The starting design is a 126-residue nanobody modelled against a DUF4258 domain-containing protein from Campylobacterota. Every structure and every effect reported here is computed, not measured. Numbering is sequential along each chain, without an antibody scheme.

Target: MREAVYIGNIEWRQHALERMLQRGISRNEVKLAIQNGEILERYESDIPFPGALFFHFFTKTIHVVASFDEEEKRIYIITAYIPNNEYFDDDLKTRRRDEN

Starting design: QVQLQESGGGLVMTGGSLRLSCAVSGRNSRNIPVAWFRQAPGKEREFVSGMIPLYQLDYSADSVKDRFTISRDKTKNTVYLQMNSLKPEDTAVYYCAASRKGPLFGLFPPSSIKYWGQGTQVTVSS

All three binder loops reach the target. CDR1 lies against target Tyr87 and Asp98. CDR2 covers target Tyr43, Val65 and Tyr81 and forms a salt bridge to Arg19, while CDR3 follows the target loop from Asp46 to Phe49. The starting design is the first reference, and each trial is made from, and compared with, the reference of the moment.

Trial 1, K101R+G102S+L104V, is a predicted loss. Of these CDR3 residues only Leu104 has steady contacts in the reference, with target Tyr43, Asp46, Gly51 and Val65. The shorter valine may not reach as far, but the variant cannot be placed with confidence and the cause stays open.

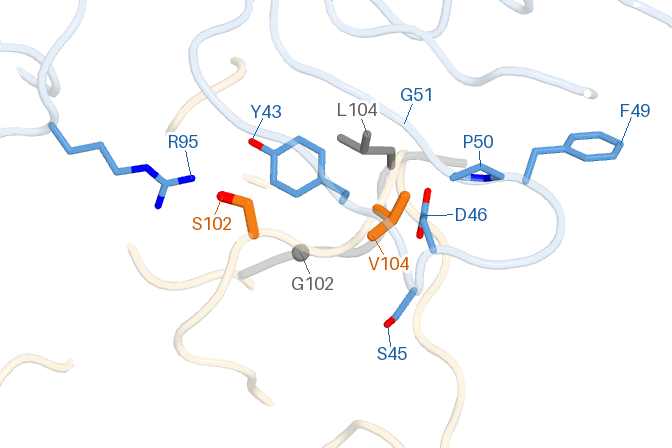
L104V and G102S near target Tyr43 and Asp46, with the variant laid onto the earlier pose (old side chains gray, new orange, target blue). Dashes in these pictures mark polar contacts in a single prediction; the text counts only contacts that most of the models share.

In trial 2, Y55L+D58T+P103G, computed binding goes down sharply. No reliable pose emerges. The mutations remove Tyr55's hydrogen bond to target Tyr43, Asp58's salt bridge to target Arg19 and a proline that only grazes the target. Either polar loss could matter.

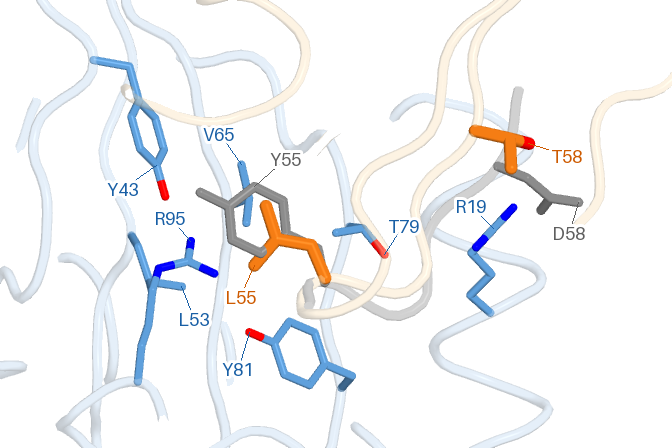
Y55L and D58T with target Arg19, Tyr43, Val65 and Tyr81.

Trial 3, F105N, leaves computed binding about level, and the reference stands. In CDR3, Phe105 rests against target Pro48, Phe49, Tyr76 and Ile78. Asparagine keeps Pro48 and adds hydrogen bonds to Arg13, Ser67 and the backbone of Ile47 and Phe49, apparently an even trade of packing for polar contacts.

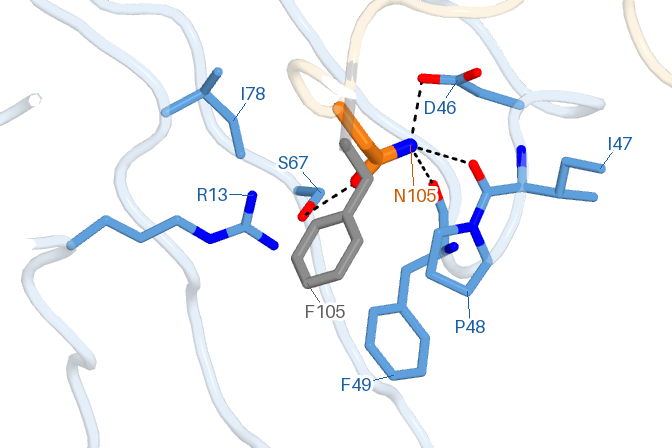
F105N among target Arg13, Ser67 and residues 46–49.

Trial 4, N28L+P53I+Y55H, is expected to be a stronger binder and becomes the reference. In CDR2, His55 hydrogen-bonds to both target Tyr43 and Tyr81, where tyrosine bonded only to Tyr43. Ile53 sits on target Tyr87 as proline did, and Leu28 gives up the contact with target Asp98. The pose also shifts, so no one mutation can take the credit.

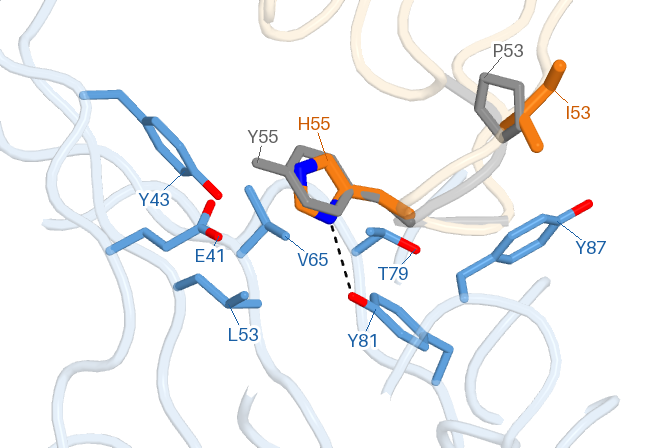
Y55H and P53I with target Tyr43, Tyr81 and Tyr87.

Trial 5, D58T, brings a large predicted loss. Asp58 holds target Arg19 through a salt bridge and a backbone hydrogen bond. Neutral threonine cannot pair with that charge, which probably explains why the variant finds no dependable pose.

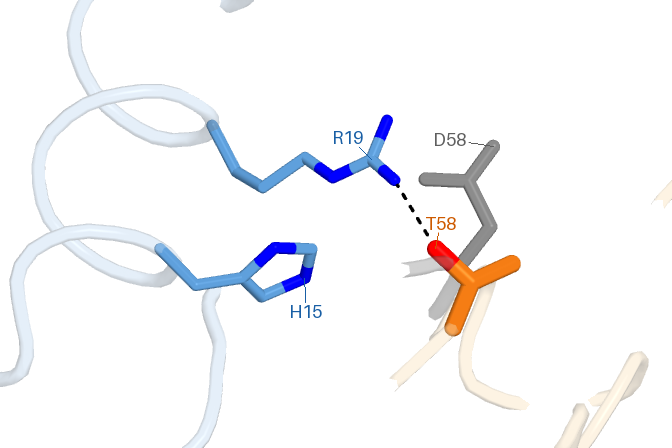
D58T beside target His15 and Arg19.

With N31Y+P103Q in trial 6, computed binding goes up, and both mutations are kept. In CDR1, Asn31 touches only target Arg95, whereas tyrosine spreads across Tyr87, Arg95 and Asp98 and hydrogen-bonds to the Arg96 backbone. Gln103 stays on target Tyr43 and adds a backbone hydrogen bond to Asp46, plausibly because it has the amide hydrogen that proline lacks. Either may contribute.

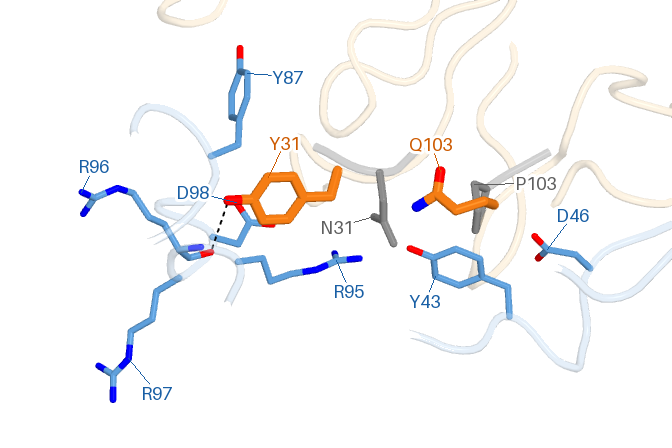
N31Y and P103Q with target Tyr43, Asp46, Tyr87 and residues 95–98.

Trial 7, H55L, is expected to be a much weaker binder. His55 packs on target Leu53, Val65 and Tyr81 while hydrogen-bonding to Tyr43 and Tyr81. Leucine offers only packing, and its pose is uncertain. Since tyrosine also sits here, the site seems to favor a ring that can hydrogen-bond.

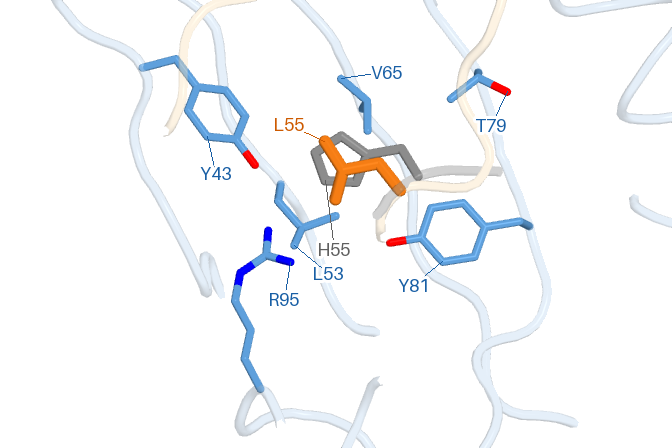
H55L among target Tyr43, Leu53, Val65 and Tyr81.

Trial 8 returns to F105N and gives a predicted gain, making it the reference. Phe105 by now lies on target Tyr43, Asp46, Val65 and Ile78. Asparagine instead bonds to Asp46 and the backbone of Ile47 and Phe49, and binder Arg100 picks up the target Ser45 backbone. A small amide seems to suit this loop's free backbone groups. The same mutation made no clear difference in trial 3, so its value depends on the surrounding design.

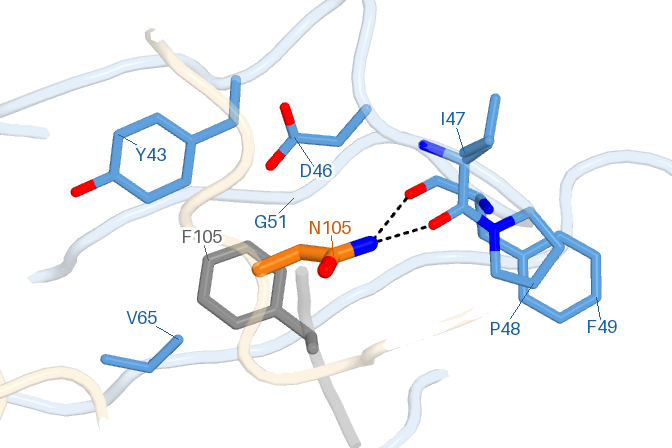
F105N with target Tyr43, Val65 and residues 46–49.

Computed binding rises in trial 9, I32L+L54A+S112G, and all three carry forward. Leu54 leans on target Phe88 and Arg95, while the smaller alanine touches Tyr87. Binder Tyr31 gains a bond to the target Tyr87 backbone, and His55 one to target Arg95, so trimming position 54 may make room for its neighbors. That is not isolated: position 32 has no steady contact either way, and Gly112 nearly lets go of target Ile47.

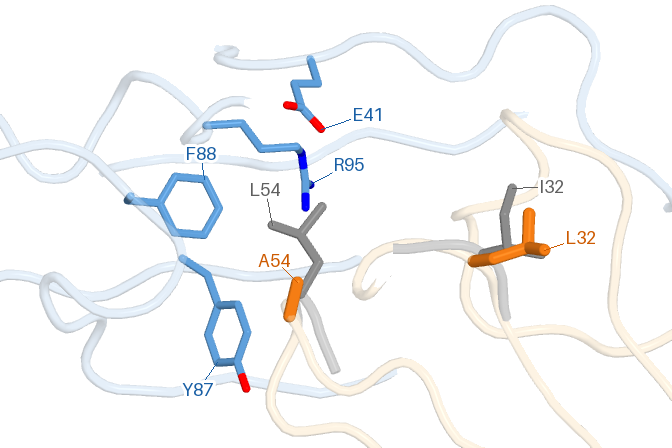
L54A and I32L near target Tyr87, Phe88 and Arg95.

Trial 10, I53P+H55L+P109Y, is a predicted loss. Leu55 packs on target Leu53, Val65 and Tyr81 but drops histidine's hydrogen bonds to Tyr43 and Arg95, consistent with trial 7. Pro53 still meets target Tyr87, and in CDR3 Tyr109 keeps target Ile47 but loses Pro48.

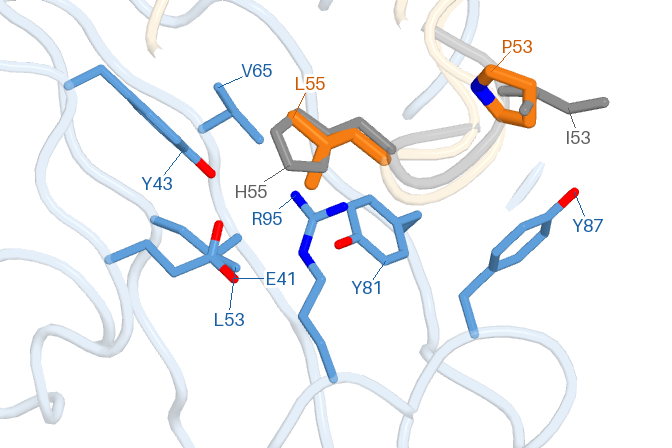
H55L and I53P with target Tyr43, Tyr81, Tyr87 and Arg95.

For trial 11, Y59W+L104G, computed binding falls steeply. Gly104 retains the backbone bond to target Asp46 but has no side chain to lay on Tyr43. Trp59 only brushes target His15, where tyrosine packed, and binder Lys65 loses its salt bridge to target Glu18. Either site could be responsible.

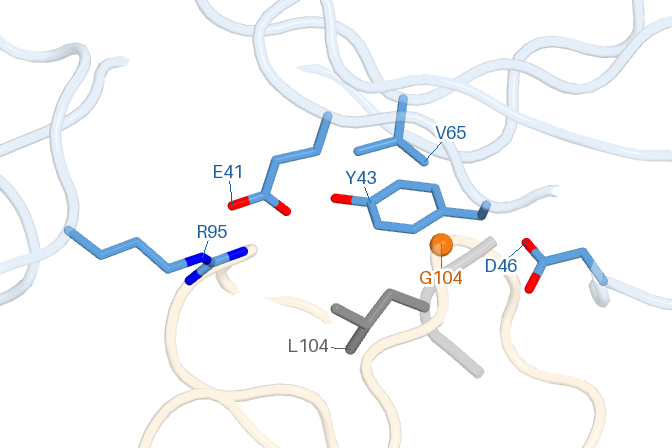
L104G near target Tyr43, Asp46 and Val65.

Trial 12, G102H, produces a large predicted loss. Gly102 hardly touches target Asp46, and histidine gains packing on Arg95. Yet binder Arg30, Tyr31 and Asp58 each lose a hydrogen bond. A side chain here may disturb the CDR3 turn or the seating of the whole binder.

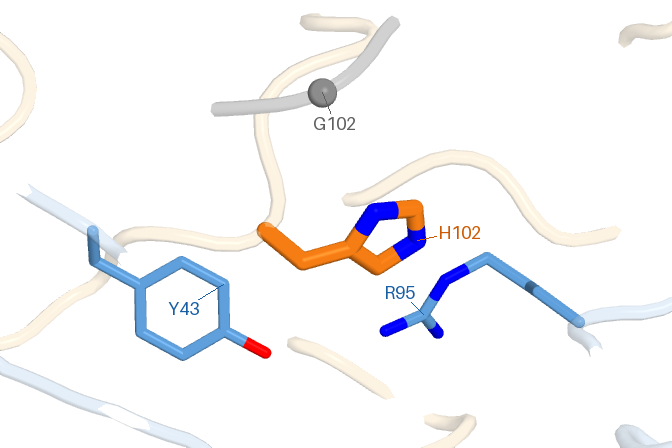
G102H with target Tyr43 and Arg95, the old binder laid onto the new pose.

Trial 13, Y31R+I53P+K114D, is expected to bind far more weakly. Arg31 keeps only target Arg96 from tyrosine's broad footprint, and binder Arg30 loses its salt bridge to target Asp98. A positive charge may sit poorly beside target arginines 95–97. Pro53 still packs on target Tyr87 and position 114 has no steady contact, though neither can be ruled out.

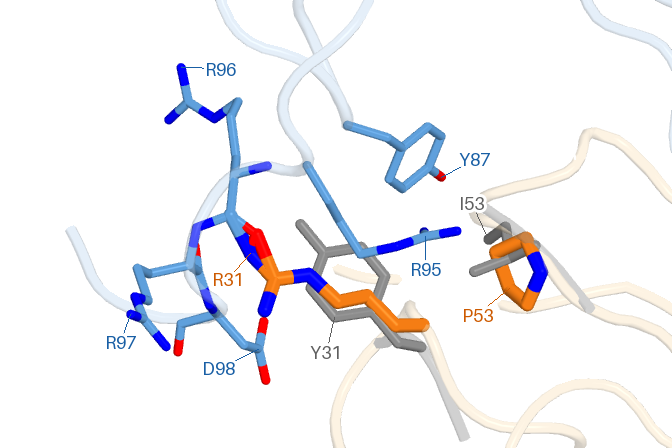
Y31R and I53P with target Tyr87 and residues 95–98.

In trial 14, Y31L+Q56K+G112L, computed binding drops a long way. The pose is too uncertain to read. Leucine lacks Tyr31's ring and hydroxyl, Lys56 puts a positive charge where glutamine bonded to target Arg23 and Ile82, and Leu112 adds bulk near target Ile47. Any of these might be costly.

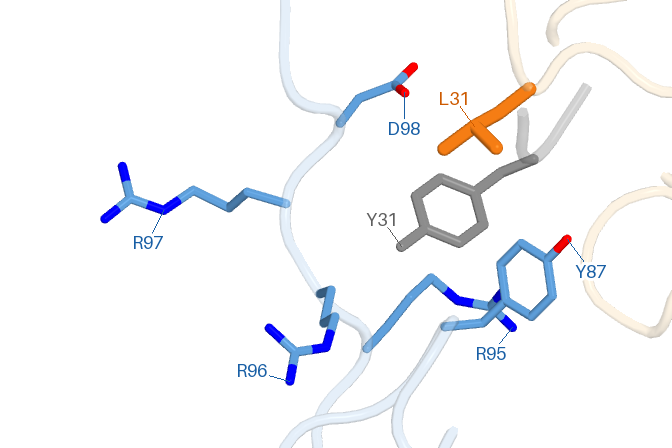
Y31L near target Tyr87 and residues 95–98, with the variant laid onto the earlier pose.

A large predicted loss follows I53P+H55L+P109N in trial 15. Pro53 and Leu55 make the same contacts as in trial 10, from which this variant differs only at position 109. Asparagine there leaves both target Ile47 and Pro48, whereas tyrosine kept Ile47. The deeper loss suggests that this nonpolar contact matters.

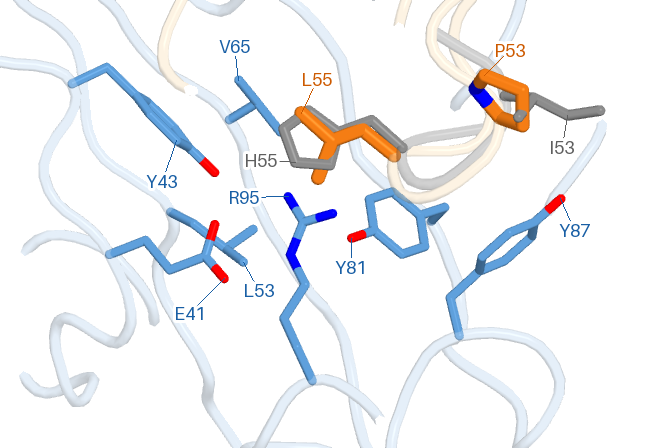
H55L and I53P with target Tyr43, Val65, Tyr81 and Tyr87.

Trial 16, A54W+Q103Y, is expected to be a much weaker binder. Trp54 reaches target Phe88 and Arg95 as well as Tyr87, but binder Arg27, Ser29 and Arg30 lose contacts with the target's C-terminal tail. Tyr103 barely reaches target Asp46 and lacks glutamine's bond to the Ile47 backbone. The two effects cannot be separated.

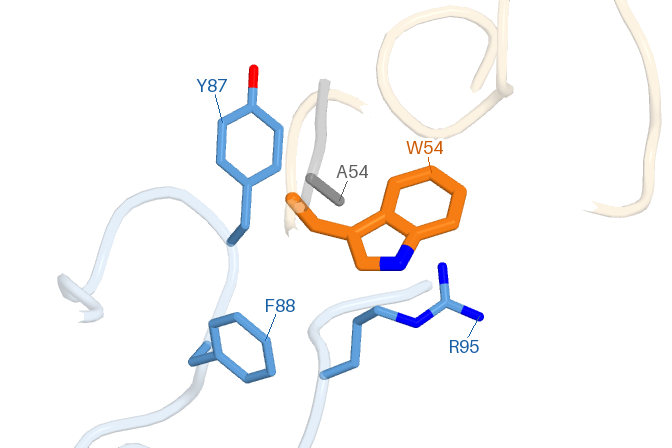
A54W against target Tyr87, Phe88 and Arg95.

Trial 17, Y31N+N105G+P109A, sends computed binding far down. All three side chains shrink. Asn31 touches only target Asp98, Gly105 loses the bonds to the target Ile47 and Phe49 backbone, and Ala109 leaves Ile47 and Pro48. The loss may well be shared.

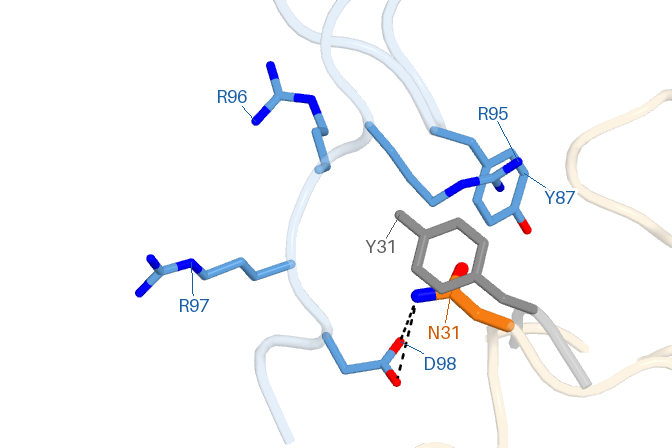
Y31N with target Tyr87 and residues 95–98.

Trial 18, R27D+I53L+L107V, yields a predicted loss. Leu53 and Val107 keep their predecessors' contacts with target Tyr87 and Pro48. In CDR1, Asp27 loses arginine's hydrogen bonds to target Glu99 and Asn100. An acid beside this acidic chain end is the likeliest cause, though it is not tested alone.

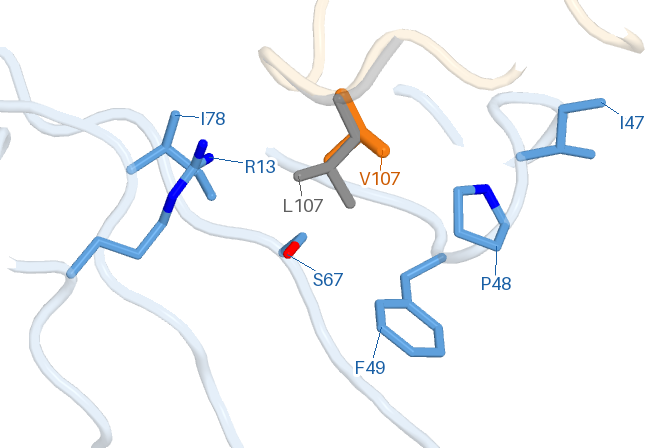
L107V near target Ile47, Pro48 and Phe49.

With A54F in trial 19, computed binding goes down sharply. Like tryptophan, phenylalanine adds packing on target Phe88 and Arg95, and the same CDR1 contacts with the target's tail disappear. This single mutation suggests that bulk at position 54 displaces CDR1, costing more than the added packing returns.

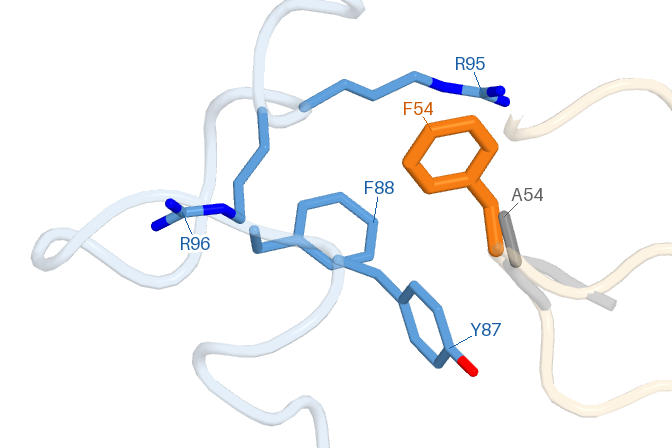
A54F against target Tyr87, Phe88 and Arg95.

The best design is the reference from trial 9, N28L+N31Y+I32L+P53I+L54A+Y55H+P103Q+F105N+S112G. It is expected to be a far stronger binder than the start, and its interface is modelled with confidence.

Final design: QVQLQESGGGLVMTGGSLRLSCAVSGRLSRYLPVAWFRQAPGKEREFVSGMIIAHQLDYSADSVKDRFTISRDKTKNTVYLQMNSLKPEDTAVYYCAASRKGQLNGLFPPSGIKYWGQGTQVTVSS

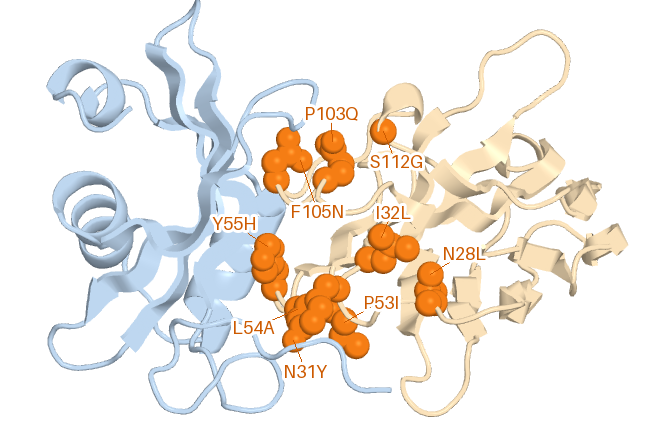
The final complex, with the target pale blue, the binder pale orange and side chains that differ from the start as orange spheres.

The predictions favor a binder that holds the target's Arg19, its Tyr43 patch, its 45–49 loop and its C-terminal tail together. Single mutations give the firmest guidance on the binder: aspartate at 58 for target Arg19, a hydrogen-bonding ring such as histidine at 55 for target Tyr43, a small residue at 54, glycine at 102 and, in this setting, asparagine at 105 for the target loop's backbone. Combined mutations point less firmly to Tyr31 and Arg27 along the tail, Gln103 at the loop, Leu104 on target Tyr43 and Pro109 on target Ile47 and Pro48. The predictions argue against leucine at 55, loss of the charge at 58, and bulky rings at 54 or 102, which add local packing while contacts elsewhere give way.